The target is small ribosomal subunit protein uS15.

Target sequence: MALSKEQKTETLKEFGLHETDTGSPEAQIALLTVRIRQLTEHLKYHKHDHHSRRGLLLLVGRRKGLLKYLAENNVDRYRSLIERLGLRR

Starting nanobody, numbered sequentially along its chain: QVQLVESGGGLVQPGGSLRLSCAASGIFSVILRAGWYRQAPGKQRELVARSPLEGSAKYADSVKGRFTISRDNDKSTVYLQMNSLKPEDTAVYYCNIELLLIERRKLLSSWGQGTQVTVSS

Modelled complex:
Amino acid sequence: MALSKEQKTETLKEFGLHETDTGSPEAQIALLTVRIRQLTEHLKYHKHDHHSRRGLLLLVGRRKGLLKYLAENNVDRYRSLIERLGLRR
Amino acid sequence: QVQLVESGGGLVQPGGSLRLSCAASGIFSVILRAGWYRQAPGKQRELVARSPLEGSAKYADSVKGRFTISRDNDKSTVYLQMNSLKPEDTAVYYCNIELLLIERRKLLSSWGQGTQVTVSS
């Protein structure tokens, strides 16, 4: 049984967080950013790994779309996330 | 449940050095934004150093050139190297870390319990 919104809210409060949706744009962008960094570092030492290079391009494209969505719907959240992750557009 | 374990505080003479550590344990997480804050008796907690996931750290003017924040993401640990310590650096030092909980797809901010740094002659 999936957790209700109220149960997710109480769980987040127990850990000292303000509620966000599970899988929020910020969390998804952060996940993609971590994986993009790992894959970019991998490719420095494995330049001919074309499967990983294609995967990197797909992750970058997905992050770009989510960043665009966040910027269009809430510029303050977008600016905060960019600062926290150290990103440039 | 995420726990932050702070260490490295203590008593030191002026001009000395200490290295504070803040390690996240108990869950798979990635450190995103990390920071060190301090609070002296009778004063408000103040930012000492802050580091985004990528890019340059920011420092309070009073510690620039003397303190360095760093991280080891493989160990889920953040450090504060404190050099040329002065009596005015005496305070309880707290780490504050924003974590990505990969399995839960959530962002979490957590505070350490604090470690005392005392600089006296």
């Amino acid at each position: 049984m999936a957790l209700s919104k109220e149960q997710k809210t109480e769980t987040l409060k127990e850990f000292g967080l303000h509620e966000t949706d599970t899988g929020s744009p910020e969390a998804q962008i952060a996940l993609l950013t971590v994986r993009i960094r790992q894959l970019t570092e991998h490719l420095k030492y494995h330049k001919h790994d074309h499967h990983s290079r294609r995967g990197l391009l797909l992750l970058v494209g997905r992050r770009k779309g989510l960043l665009k969505y966040l910027a269009e719907n809430n510029v303050d959240r977008y600016r905060s996330l960019i600062e926290r992750l150290g990103l440039r557009r | 449940q995420v726990q932050l374990v702070e260490s490295g505080g203590g008593l030191v003479q002026p001009g000395g050095s200490l290295r504070l550590s803040c390690a996240a344990s108990g869950i798979f997480s990635v450190i995103l934004r990390a920071g060190w804050y301090r609070q002296a008796p009778g004063k408000q907690r103040e930012l000492v150093a802050r580091s985004p996931l990528e890019g340059s750290a920011k420092y309070a003017d009073s510690v620039k050139g003397r303190f360095t924040i760093s991280r080891d993401n493989d160990k889920s640990t953040v450090y504060l190297q404190m050099n040329s310590l002065k009596p005015e650096d005496t305070a309880v030092y707290y780490c504050n870390i924003e974590l990505l909980l990969i399995e839960r797809r959530k962002l979490l901010s957590s505070w350490g319990q604090g470690t005392q740094v005392t600089v006296s002659s």

Every structure and binding outcome here comes from prediction, and nothing was measured.

The first variant combined R33E in CDR1 with L107I in CDR3, and it ranked far worse than the starting design. The binder's R33 had rested against target R84, and L107 against the helical target residues E26 and A27. No reliable binding pose emerged, so either the charge reversal or the change in side-chain branching could have been responsible.

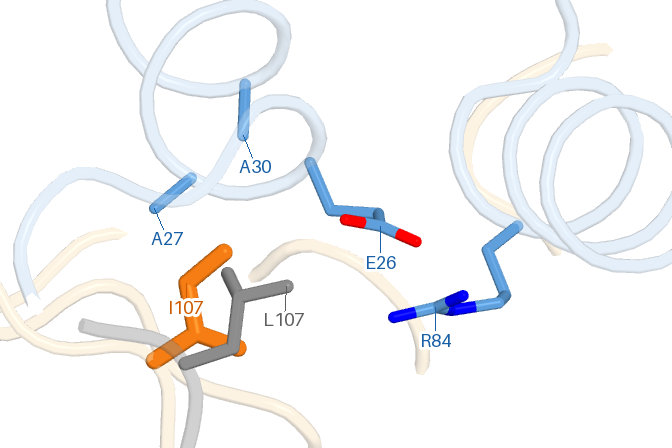
L107I laid onto the earlier pose near target E26, A27, A30 and R84, with the old side chain gray, the new one orange and target residues blue. Throughout, dashed lines are the polar contacts of just the one model drawn; a bond that most other predictions lack is treated as absent in the text.

Pairing L100K with L107I, both in CDR3, gave a large predicted loss. L100 had covered target A30 and L31, and the variant could not be placed with confidence. A charged lysine plausibly suited that nonpolar patch poorly, though L107I may also have contributed.

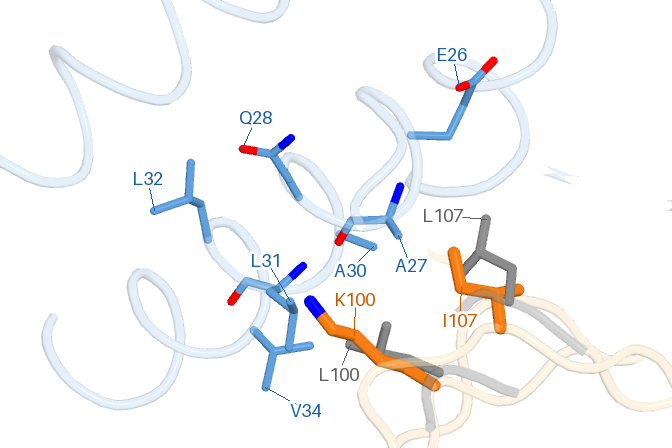
L100K and L107I laid onto the earlier pose near target E26, A27, A30 and L31.

With I102F and L108A in CDR3, the ranking stayed about the same, and the starting design remained the current lead. F102 touched target L31 as isoleucine had, while the small A108 no longer reached target L17. The binder settled differently, and its R105 lost a backbone hydrogen bond to target G23.

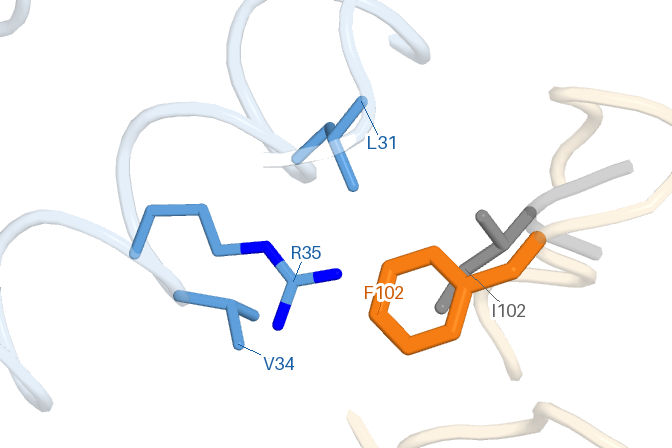
I102F near target L31, V34 and R35, with the old binder laid onto the new pose.

The variant carrying R33W and L100M was expected to be a weaker binder. These swaps altered the side chains facing target R84 and the A30 and L31 patch, respectively. Methionine kept position 100 nonpolar, but the pose was too uncertain to show how either new residue fitted.

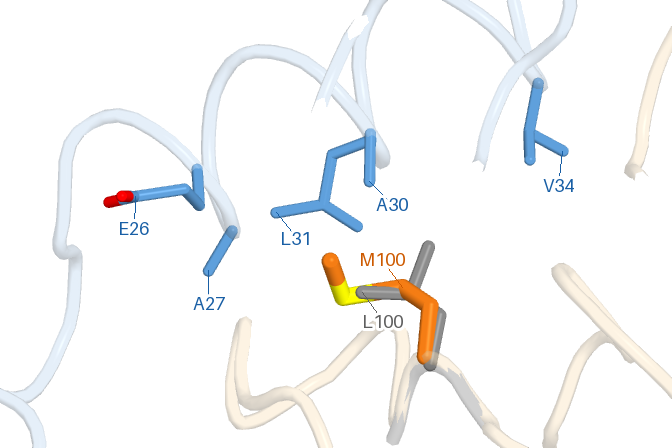
L100M laid onto the earlier pose near target A30, L31 and V34.

For L53K in CDR2 with E98R in CDR3, the predicted effect was strongly negative. L53 had lain against target R37 and L85, with a backbone hydrogen bond to target R84, and E98 had formed a salt bridge with that same R84. No dependable pose was found. Both swaps brought positive charge toward target arginines, making repulsion a likely explanation.

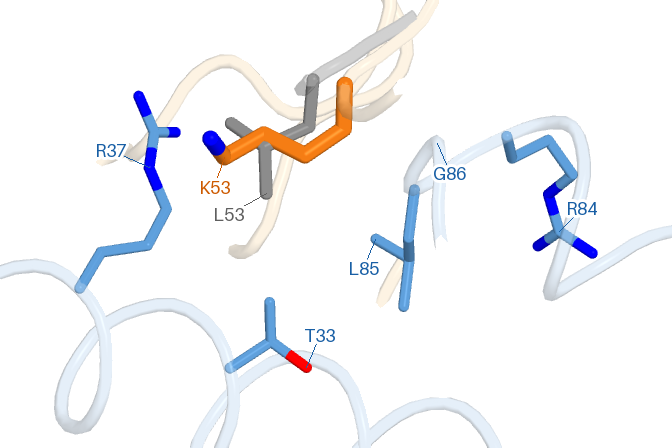
L53K laid onto the earlier pose near target R37, R84 and L85.

R33W together with L100S ranked far worse and left the binding geometry unresolved. The drop exceeded that of R33W with L100M, and those variants differed only at position 100. Small, polar serine probably covered target A30 and L31 less well than methionine.

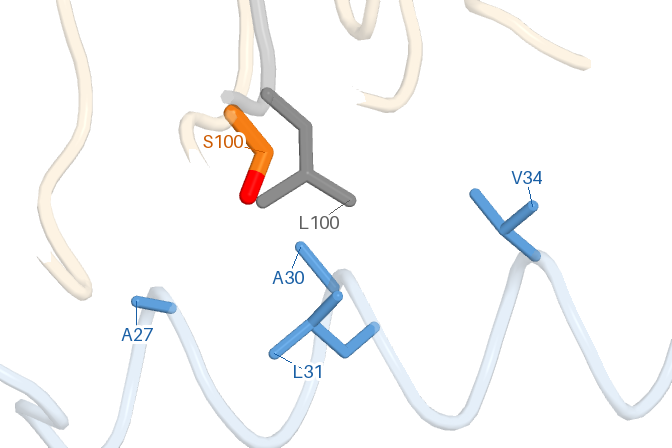
L100S laid onto the earlier pose near target A27, A30, L31 and V34.

The CDR3 swaps K106S and S109T produced a predicted gain and became part of the current lead. K106 had simply leaned on T22 in a target loop, whereas S106 also hydrogen bonded to it. Position 109, previously without a lasting contact, made a backbone hydrogen bond to E19 in the target's strand, and binder L108 gained contact with target H18. CDR3 seemed to fit this edge more closely, although neither swap could be credited alone.

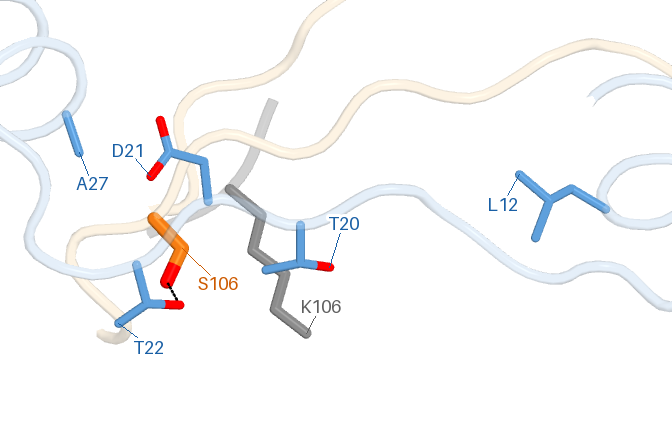
K106S near target T20, D21 and T22.

On its own, E98K was predicted to bind much more weakly than the current lead. It replaced the salt-bridge partner of target R84 with a positive side chain, and no trustworthy pose remained. Turning attraction into repulsion was the likely cause.

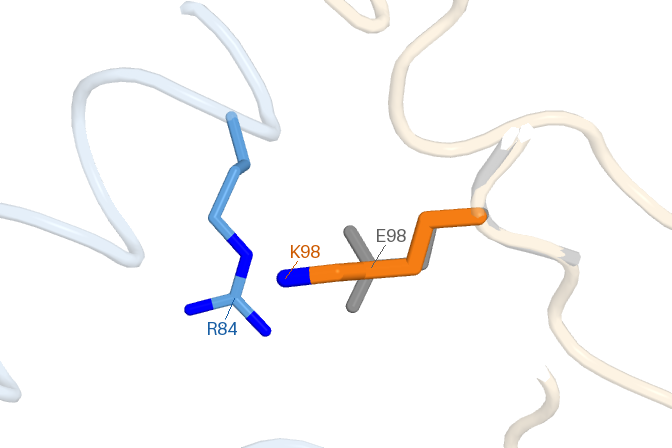
E98K laid onto the earlier pose beside target R84.

A variant with R33Y and R105L in CDR3 showed a large predicted loss, and its placement was uncertain. Binder R33 had touched target R84 despite their like charges, and R105 had lain against target L31. Arginine's long hydrocarbon stem can make such contacts, and removing the charge clash at position 33 evidently did not make this pair favorable.

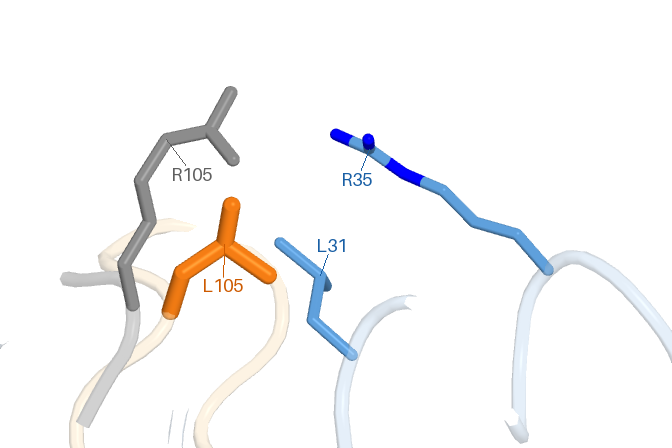
R105L laid onto the earlier pose near target L31 and R35.

Combining S106H and L107Y ranked far worse. S106 had hydrogen bonded to target T22, while L107 had contacted target E26 and A27 and made a backbone hydrogen bond to D21. The larger rings may have crowded this stretch, but there was no credible pose to confirm it.

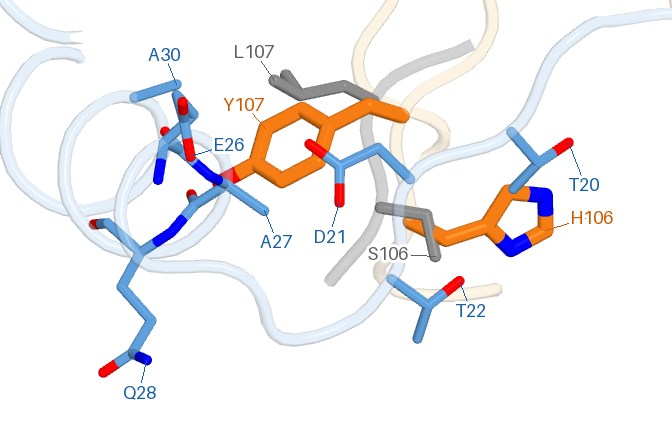
S106H and L107Y laid onto the earlier pose near target D21, T22, E26 and A27.

The single CDR1 swap F28P was expected to give a stronger binder and joined the current lead. Neither phenylalanine nor proline kept a contact with the target, so contacts did not explain the result. Proline restricts the backbone and may have steadied CDR1.

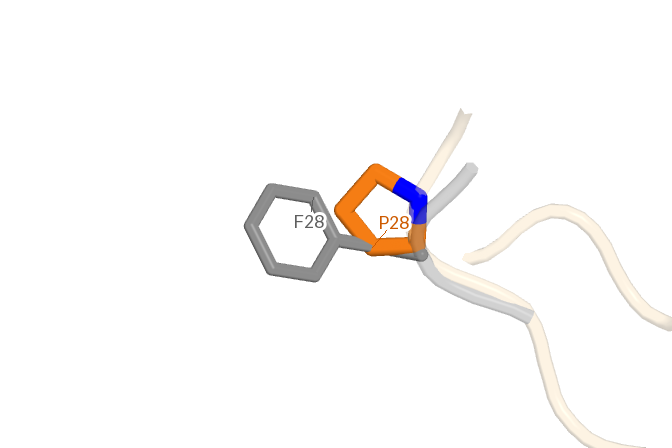
F28P, with no target residue close enough to be drawn.

The predicted effect of L107V with L108H was strongly negative. V107 kept the backbone hydrogen bond to target D21 and still touched A27, but lost leucine's packing against D21 and E26. H108 stayed against target H18 and added a hydrogen bond to T20. Elsewhere, binder W111 reached target L17, while L100 lost target A30. The new contacts apparently could not make up for poorer coverage of the helix.

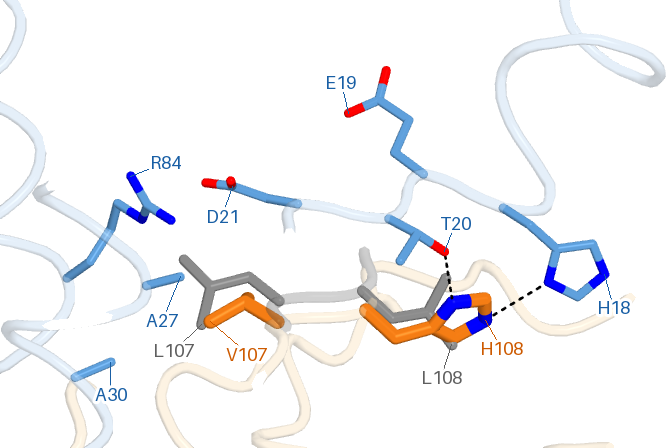
L107V and L108H near target H18, T20, D21 and A27.

E98Q alone ranked worse. Glutamine still touched target R84 and hydrogen bonded to it, but the salt bridge was gone. Because glutamine is nearly the same shape as glutamate, this pointed to the negative charge itself as valuable, consistent with the larger predicted loss from E98K.

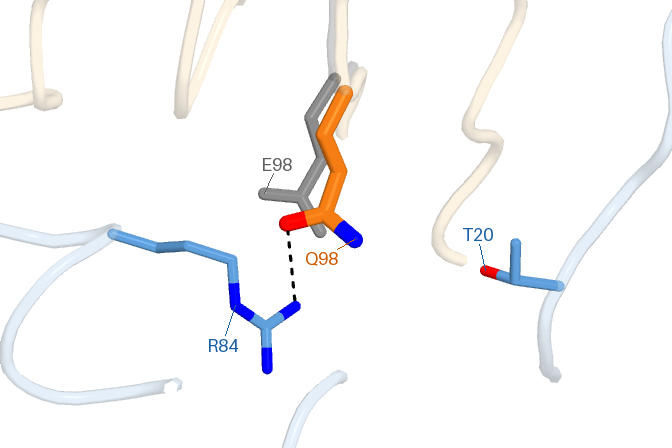
E98Q near target R84 and T20.

With L32P in CDR1 and L53R, the nanobody was predicted to bind far more weakly and had no well-defined pose. Both leucines had contacted target L85. Proline may have distorted CDR1, and arginine, like the earlier lysine, would have put positive charge beside target R37.

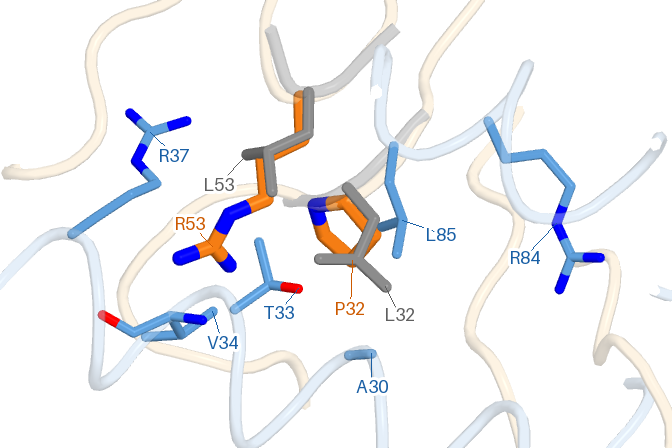
L32P and L53R laid onto the earlier pose near target R37, R84 and L85.

R105Q with T109K brought a large predicted loss. R105 had been resting against target L31, while T109 by then only grazed target H18. The shorter glutamine may have covered L31 poorly, but the uncertain pose left the blame unassigned.

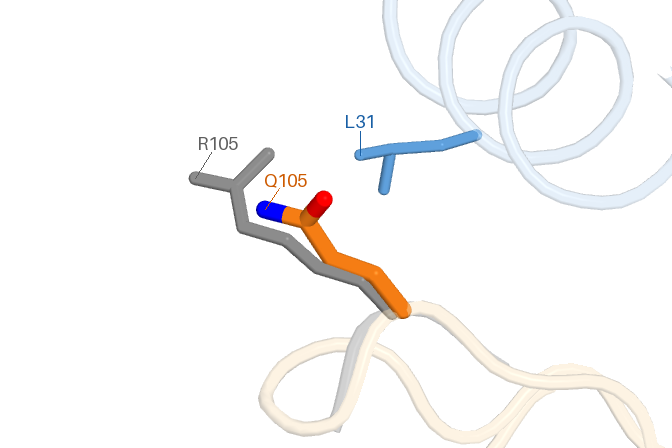
R105Q laid onto the earlier pose beside target L31.

The variant combining L53Y and T109K ranked better and became the current lead. Y53 kept leucine's contacts with target R37 and L85 and its backbone hydrogen bond to R84. It also reached target T33 and V34 and gained a hydrogen bond with R37 involving the backbone. A broad, uncharged ring plausibly suited this helical surface. K109 formed a backbone hydrogen bond with target H18, despite sitting near the positive R84, and binder R104 gained a hydrogen bond to target T22.

These additions came as binder E54 lost its salt bridge to target R37, S106 its packing against target T22, and L107 its backbone bond to target D21. Neither swap was isolated, but the result suggested that R105Q had been the main liability in the previous pair.

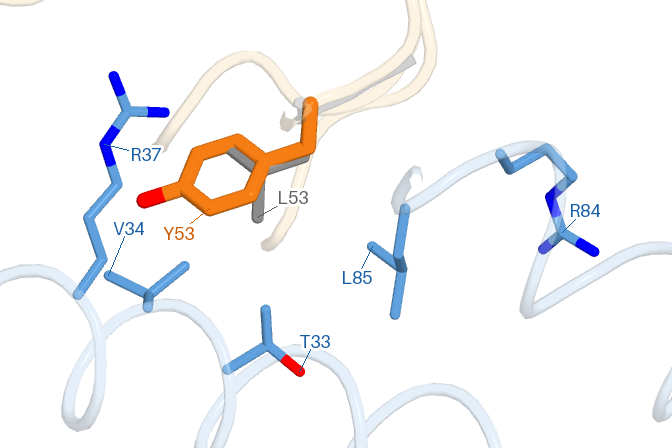
L53Y near target T33, V34, R37, R84 and L85.

That variant was the best overall. Carrying F28P, L53Y, K106S and S109K (by way of threonine), it ranked far better than the start and had a confidently predicted interface.

Final sequence: QVQLVESGGGLVQPGGSLRLSCAASGIPSVILRAGWYRQAPGKQRELVARSPYEGSAKYADSVKGRFTISRDNDKSTVYLQMNSLKPEDTAVYYCNIELLLIERRSLLKSWGQGTQVTVSS

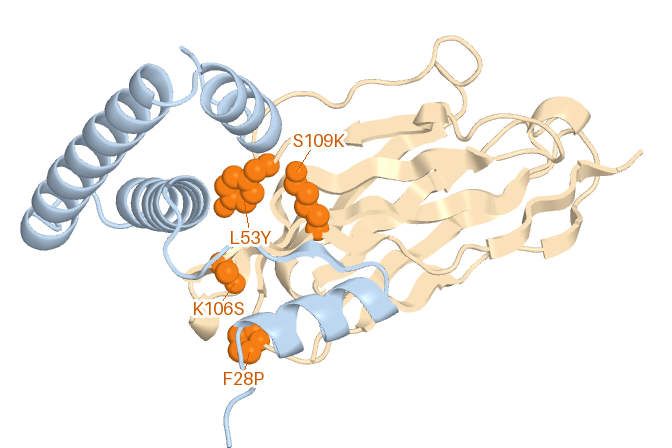
The whole final complex, with the target pale blue, the binder pale orange and the side chains that differ from the start as orange spheres.

The predictions favor a binder that meets the target's charges and covers its nonpolar helical surface. The clearest preference is for a negative side chain at binder position 98, facing target R84, where a neutral amide fared worse and a positive residue far worse. Binder R50 and R104 add salt bridges to target E83 and E19. Position 53 appears to suit a large, uncharged residue such as tyrosine, spanning target T33, V34, R37 and L85.

Leucines at binder positions 32, 100 and 107 cover target L85, the A30, L31 and V34 patch, and E26 and A27, respectively. These are best kept, along with R33 against target R84 and R105 against target L31, although all were changed only in pairs. Along target residues 17 to 23, the predictions favor a CDR3 that lies close enough for backbone hydrogen bonds, with a small polar serine at 106, which in the final model bonds to target E19. Proline at binder position 28 is favored without touching the target.

The changes to avoid are removing the negative charge at 98 and, less certainly, placing positive charge at 53, polar or charged residues at 100, or branched or bulky replacements for leucine at 107.